Interviewer: The target is the bacterial competence protein TfoX: MKNLGPKSREWLASVGVHSWDDVARLGVVETYKMVKEAYPEKVTLNMLYGLQAGLLEIPWNELPQDIKDELKRQVEEM

The starting minibinder is: MSEEEIEKLVEKLLKKFPKPDRKFYEKVIKRMDKIQKELGVEVDLNKLIDEAAEHAKKRGGFGLLLFIQKYFKEVFELAEEKERQ

The two are predicted to dock like this:
């Protein structure tokens, strides 16, 4: 999985996510929730933002703040 | 898609979702075009922008993110449908 570090790829692989196609099929929010549940002390919101940015093939620092904020709201399920 | 078609979609996004900006919209539309060409399917992006805007109006949420999420769901559903042929 291009644009992810080796630790992120390892954690994603442990929950059955091996490709950007897998991320797209599950959805970014669902993928994050699966990996956060498996590694609650390691996985942070940076993984969430990185999954969305990687799916769009943009650097994570180019992901707009409004998109990050909405992703955070979706994973927090207020 | 032609450069003209991309520009029309970017303008539509700017009208429907004025945040964040034109450069981001251009990257998103170009990425979507690349993906559907690679998968050999065609997603009606004009229709999907309208559906995302209506969804945000009726049920809430951020319309631009809804558009992106609806696109990936539909593009892979179409690819799976094509695969079954």

Designer: Every structure and outcome here is a computed prediction, with no lab measurement behind it.

Interviewer: What does R31M+K34E+L65Q+E80D do to the binder?

Designer: It is predicted to be neutral, so the start remains the working design. The swaps at 31 and 34 give up salt bridges to the target's Glu57. Gln65 keeps leucine's contacts and adds a hydrogen bond to the target's Gln52, while Asp80 still pairs with its Arg25. Gains and losses may cancel.

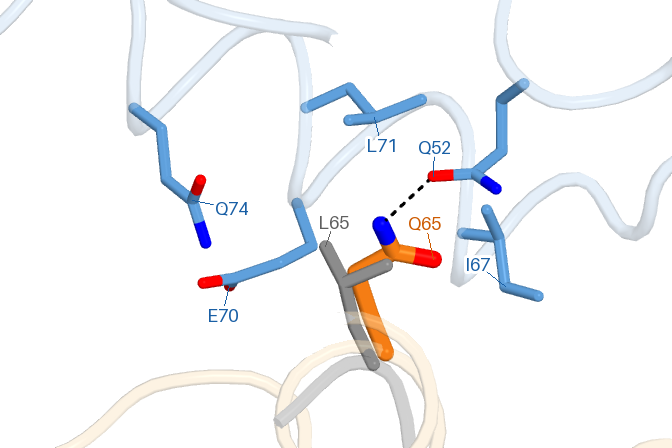
L65Q beside the target's Gln52, Ile67, Glu70 and Leu71, with the old side chain gray, the new one orange and target residues blue. Throughout, dashed lines are the polar contacts of just the one model drawn; the text goes by what most predictions agree on, which may be fewer bonds.

Interviewer: And R31Q+Q69M?

Designer: This too is predicted to be neutral and is not kept. Gln31 loses the Glu57 salt bridge but hydrogen-bonds to the backbone of the target's Leu56. Met69 trades a hydrogen bond to the target's Gln74 for nonpolar contact with its Ala24 and Leu55, which may compensate.

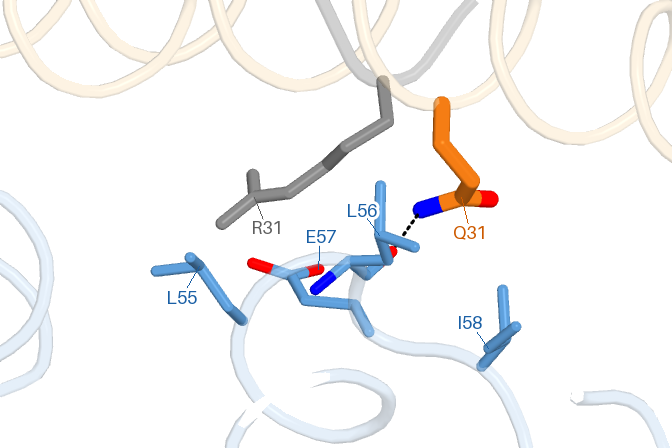
R31Q near the target's Leu55, Leu56 and Glu57.

Interviewer: What about Q69K+F72W?

Designer: The pair is predicted to be deleterious. Lys69 loses the Gln74 hydrogen bond and finds no lasting partner. Phe72 lies against the target's Leu55 and Leu56, whereas the bulkier tryptophan meets Ala24 and Leu55, leaving Leu56. Either swap could be responsible.

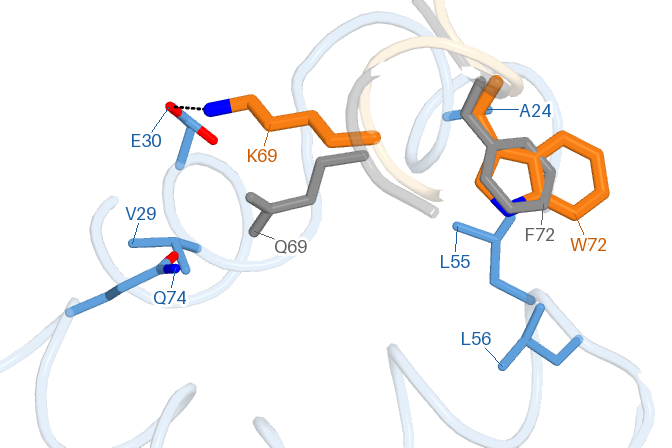
F72W and Q69K with the target's Ala24, Leu55, Leu56 and Gln74.

Interviewer: How does I68M+F76H fare?

Designer: The prediction is deleterious. Met68 keeps isoleucine's contact with the target's Leu56 and adds Ile67. But where Phe76 covers the target's Asp21, Ala24 and Arg25, the smaller, more polar histidine reaches only Arg25, and the binder's Glu80 loses its salt bridge there.

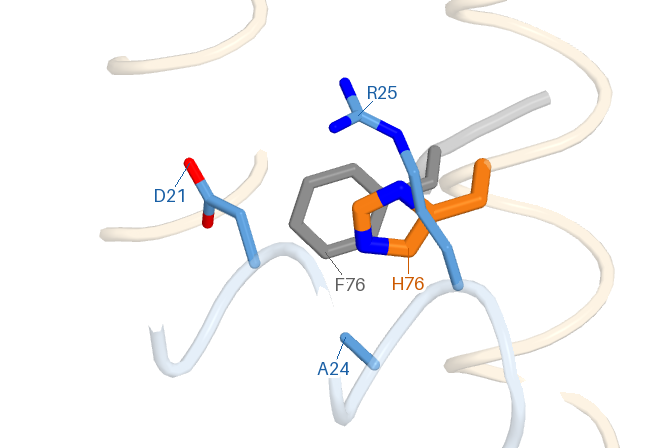
F76H facing the target's Asp21, Ala24 and Arg25.

Interviewer: Take F62Q+F72L.

Designer: That design is predicted to be deleterious. Phe62 spans the target's Asp66, Ile67 and Glu70, while glutamine touches only Glu70. Leu72 still meets the target's Leu55 and Leu56, though with less surface than a ring offers. Either loss of bulk might matter.

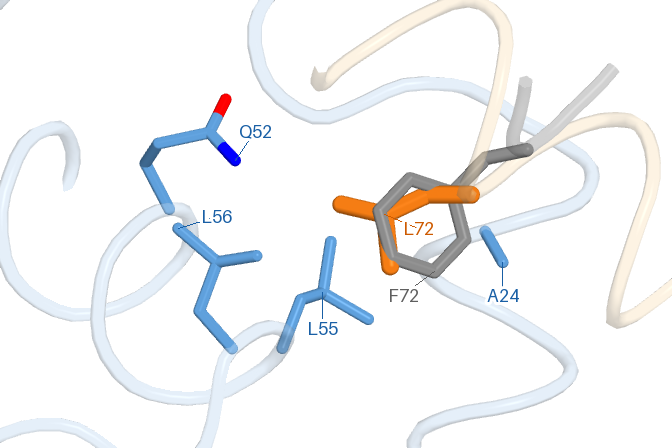
F72L near the target's Leu55 and Leu56.

Interviewer: What happens with I68M+F76L?

Designer: A deleterious effect is predicted. Met68 stays against the target's Leu56, and Leu76 touches its Ala24 and Arg25 but falls short of Asp21. Position 76 may need a large ring, but both designs that shrink it also carry I68M, so the causes cannot be separated.

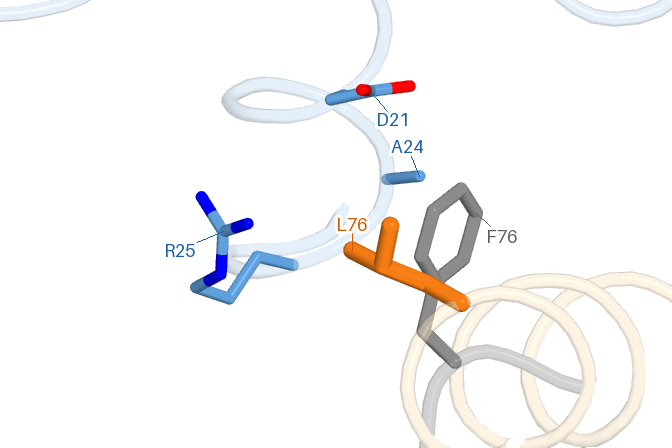
F76L beside the target's Asp21, Ala24 and Arg25.

Interviewer: And K27R+I68Q+F72E+F76H?

Designer: Together they are predicted to be strongly deleterious, and the binder has no reliable modelled placement. Arginine preserves the charge with which Lys27 pairs with the target's Glu62. The likelier trouble is putting polar or charged groups at 68, 72 and 76, where hydrophobic side chains cover the target's Leu55, Leu56 and Ala24.

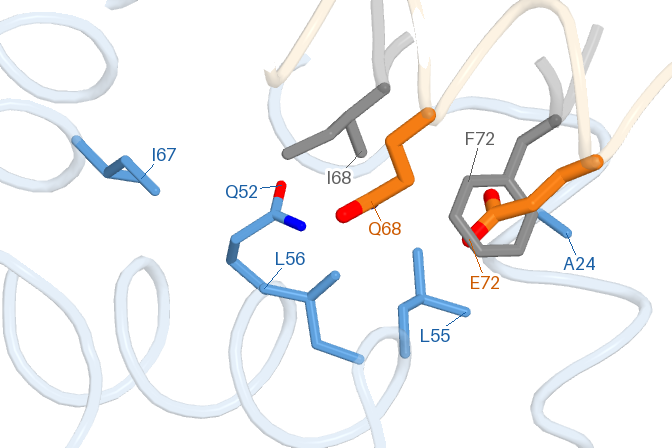
I68Q and F72E with the target's Ala24, Leu55 and Leu56.

Interviewer: What does L65K+Q69F give?

Designer: It is predicted to be strongly deleterious, with the binder's position again uncertain. Leu65 rests against the target's Ile67, Glu70 and Leu71. Uncharged glutamine is tolerated there in an earlier design, but burying lysine's charge may be costly. Phe69 also cannot make glutamine's hydrogen bond to Gln74.

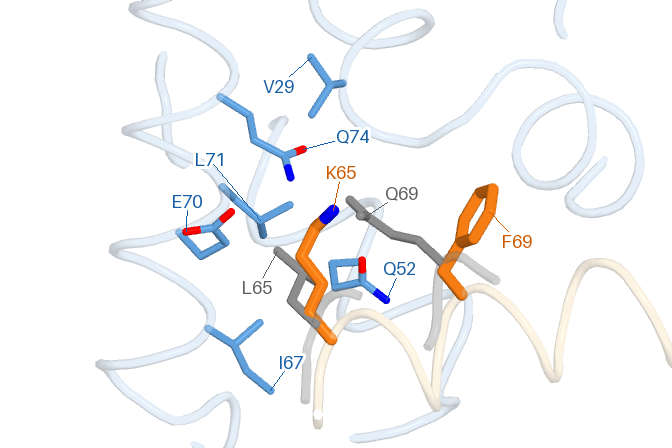
L65K and Q69F near the target's Ile67, Glu70, Leu71 and Gln74.

Interviewer: How about F62N+F76Y?

Designer: This is predicted to be beneficial and becomes the working design. Tyr76 keeps the ring's contacts with the target's Asp21, Ala24 and Arg25 and adds a hydrogen bond to Asp21, a natural partner for a hydroxyl. Asn62 retains only the Glu70 contact. The tyrosine is a plausible contributor, but neither swap is tested alone.

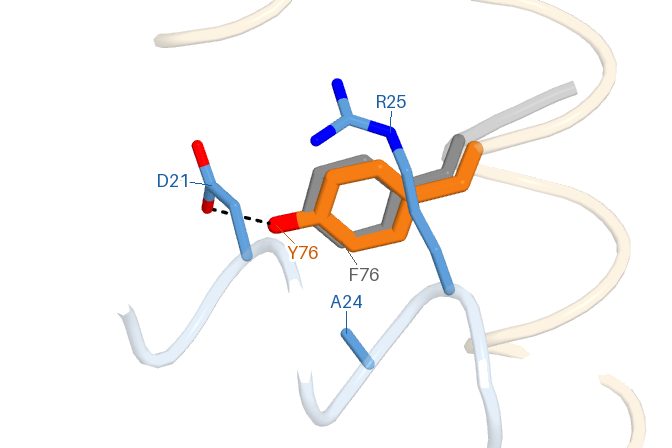
F76Y against the target's Asp21, Ala24 and Arg25.

Interviewer: What comes of F24Y+Y76F?

Designer: The result is predicted to be strongly deleterious. Returning to Phe76 removes the hydrogen bond to the target's Asp21. Tyr24 touches the target's Ile58 and Pro64 just as phenylalanine does, though its hydroxyl may suit those nonpolar neighbours poorly. The contacts hardly explain so large a drop.

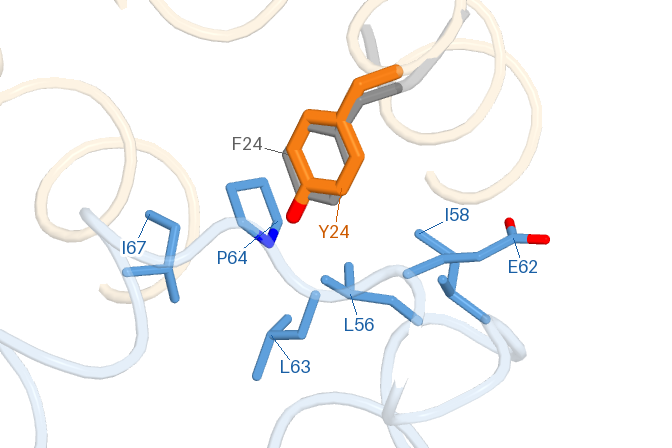
F24Y near the target's Ile58 and Pro64.

Interviewer: And F24Y+K27I+R31V+L65V?

Designer: That set is also predicted to be strongly deleterious. Ile27 and Val31 cannot form the salt bridges to the target's Glu62 and Glu57, and Val31 drops the hydrogen bond to its Leu55 backbone. Tyr24 shifts from the target's Ile58 to Ile67, and the shorter Val65 misses Leu71.

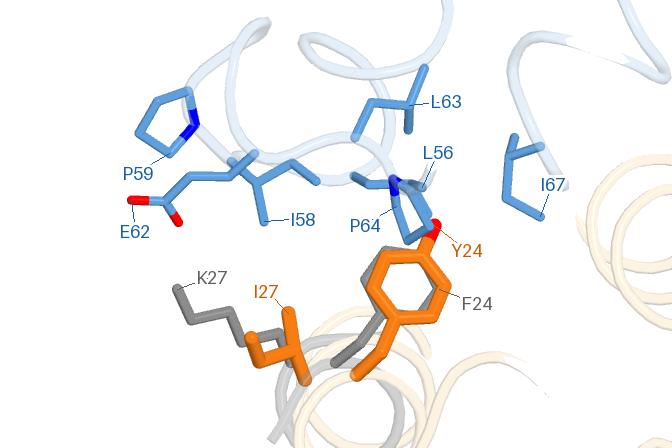
F24Y and K27I with the target's Ile58, Glu62, Pro64 and Ile67.

Interviewer: What about G61T+N62I+Y76F+A79K?

Designer: The predicted effect is strongly deleterious. Thr61 meets the target's Asp66, Ile62 stays on its Glu70, and Lys79 finds no partner. Phe76 loses the Asp21 hydrogen bond and the Arg25 contact. Both designs that undo Tyr76 fall sharply, suggesting it matters, although each has other swaps.

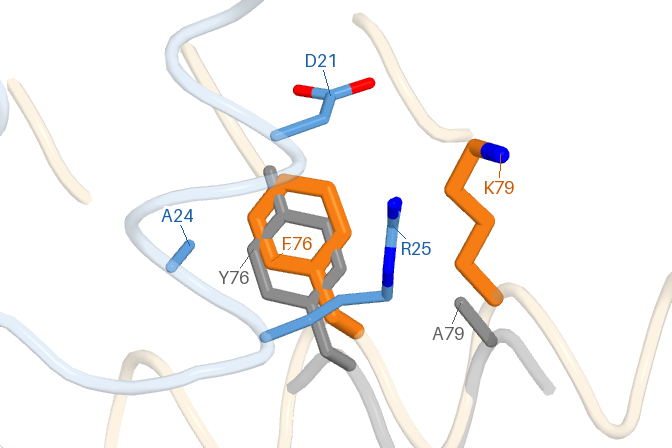
Y76F and A79K near the target's Asp21, Ala24 and Arg25.

Interviewer: How does I35V+G61A turn out?

Designer: It is predicted to be beneficial, and both swaps join the working design. The contacts do not say why: position 35 has no lasting target contact either way, and Ala61, like glycine, only grazes the target's Glu70 and Arg73. Alanine might stiffen the loop leading into the binder's fourth helix.

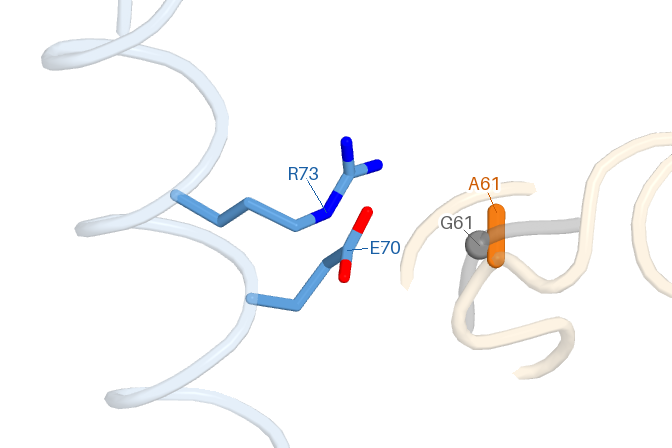
G61A near the target's Glu70 and Arg73.

Interviewer: What does F72E+Y76W do?

Designer: The two are predicted to be strongly deleterious. Glu72 hydrogen-bonds to the target's Gln52 but gives up the hydrophobic contact with Leu55. Trp76 touches only the target's Asp21, without tyrosine's hydrogen bond. Farther off, the binder's Lys34 loses its salt bridge to Glu57, so the disturbance seems to spread.

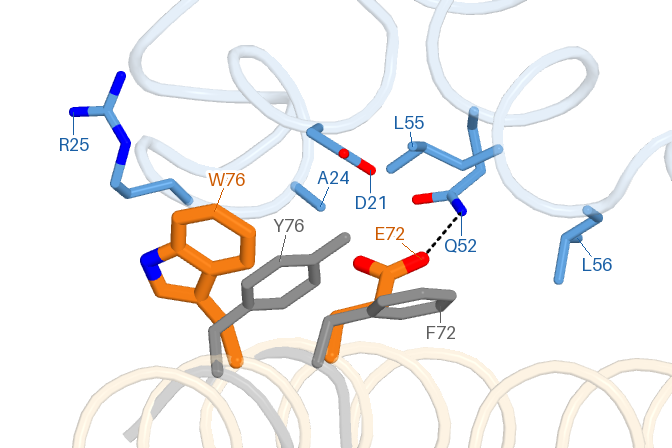
Y76W and F72E with the target's Asp21, Gln52 and Leu55.

Interviewer: And K27G+R31I?

Designer: That is predicted to be deleterious. Gly27 has no side chain to reach the target's Ile58 or Glu62. Ile31 still touches its Leu56 and Glu57, but without the salt bridge or backbone hydrogen bond. This acidic stretch probably favors some positive charge opposite it.

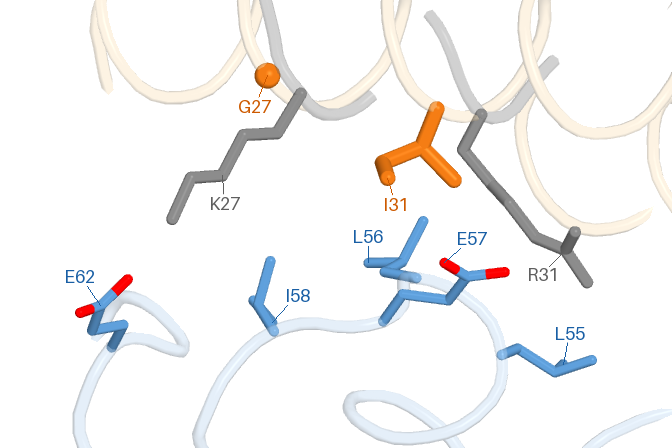
R31I and K27G facing the target's Leu56, Glu57, Ile58 and Glu62.

Interviewer: What happens with R31H+A61Y?

Designer: The prediction is deleterious. His31 keeps the hydrogen bond to the target's Leu55 backbone but not the Glu57 salt bridge. Tyr61 gains contact and a hydrogen bond with the target's Arg73. Since earlier designs lose that salt bridge with no net cost, strain from a bulky loop residue is another possibility.

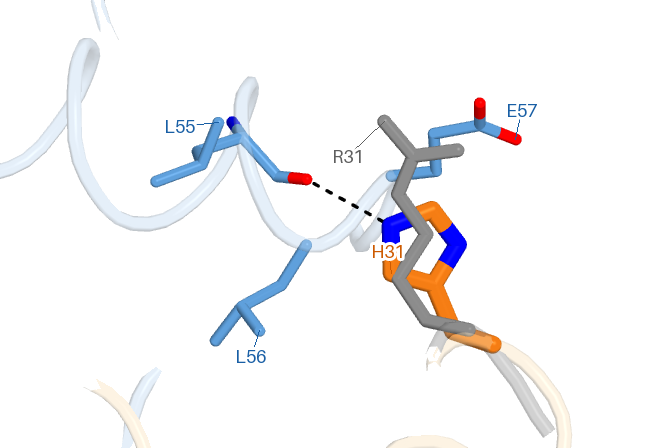
R31H near the target's Leu55, Leu56 and Glu57.

Interviewer: How about R31V+L65V?

Designer: Those swaps are predicted to be deleterious. Val31 touches the target's Leu56 and Glu57 but loses arginine's polar bonds, and Val65 no longer reaches the target's Leu71. Valine is short and a weaker helix former, which could hurt at either site.

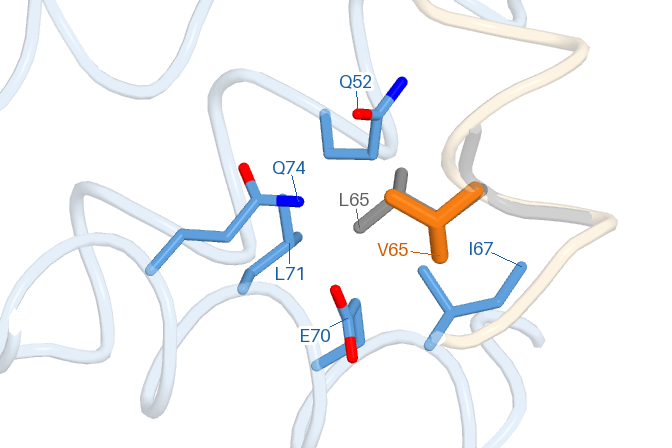
L65V beside the target's Ile67, Glu70 and Leu71.

Interviewer: And Y25T+Q36M+L64M+V75A?

Designer: This design is predicted to be beneficial and becomes the working design. Positions 25, 36 and 75 have no lasting target contact, and Met64 only brushes the target's Ile67, which leucine rests against. The binder seems to settle differently: its Lys19 and Pro20 gain contact with the target's Asp66, and Pro20 with Ile67. Its Tyr76 loses the Asp21 hydrogen bond and Arg25 contact, so neither appears essential.

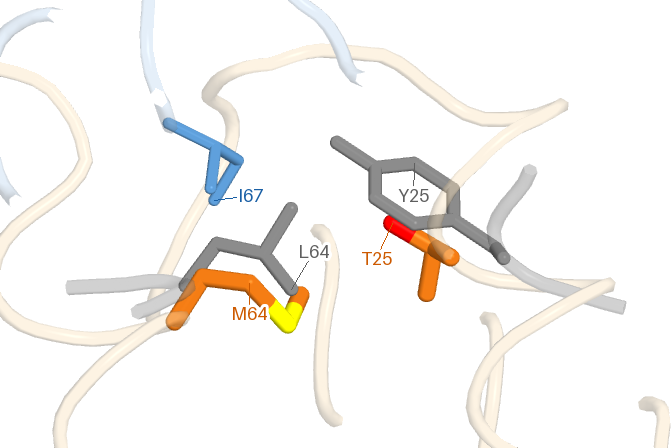
L64M and Y25T with the target's Ile67.

Interviewer: What does K19R+F72L give?

Designer: It is predicted to be deleterious. Arg19 makes only glancing contact with the target's Asp66, where lysine lies close. Phe72 now spans the target's Ala24, Leu55 and Leu56, while leucine keeps only Leu55. The binder's Lys34 also loses its salt bridge to Glu57.

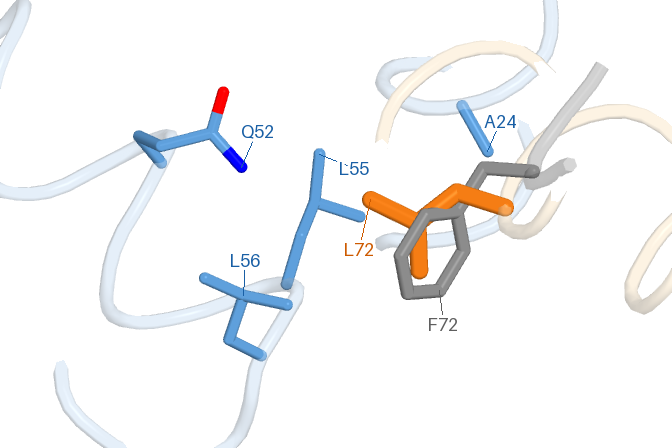
F72L near the target's Ala24, Leu55 and Leu56.

Interviewer: Which design is best overall?

Designer: The one carrying Y25T+I35V+Q36M+G61A+F62N+L64M+V75A+Y76F's reverse, F76Y, is predicted to be far better than the start, with a confidently modelled interface: MSEEEIEKLVEKLLKKFPKPDRKFTEKVIKRMDKVMKELGVEVDLNKLIDEAAEHAKKRGANGMLLFIQKYFKEAYELAEEKERQ

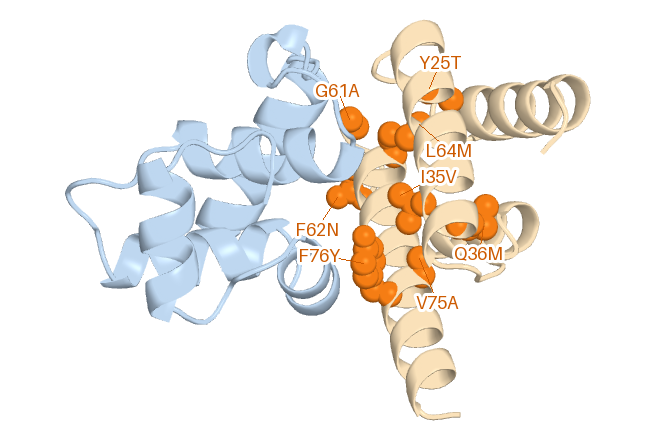
The final complex, with the target pale blue, the binder pale orange and side chains that differ from the start as orange spheres.

Interviewer: What does this target want from a binder?

Designer: The predictions favor a hydrophobic centre: the binder's Phe24, Ile68 and Phe72 around the target's Leu55 and Leu56, and an uncharged side chain at 65 long enough to reach its Leu71. They favor tyrosine at 76, over the target's Asp21 and Ala24, and small residues at 61 and 62, with Asn62 hydrogen-bonding to its Glu70.

Around that centre, they favor complementary charges. The binder's Lys27 pairs with the target's Glu62, Arg31 and Lys34 with Glu57, Lys57 with Glu77, Arg59 with Glu70 and Glu77, and Glu80 with Arg25, though some salt bridges appear expendable.

They disfavor designs that put charge at 65 or 72, replace Phe72, shrink position 76, add a hydroxyl at 24 or strip the charge from both 27 and 31. These swaps all come in combinations, so each individual preference remains an inference.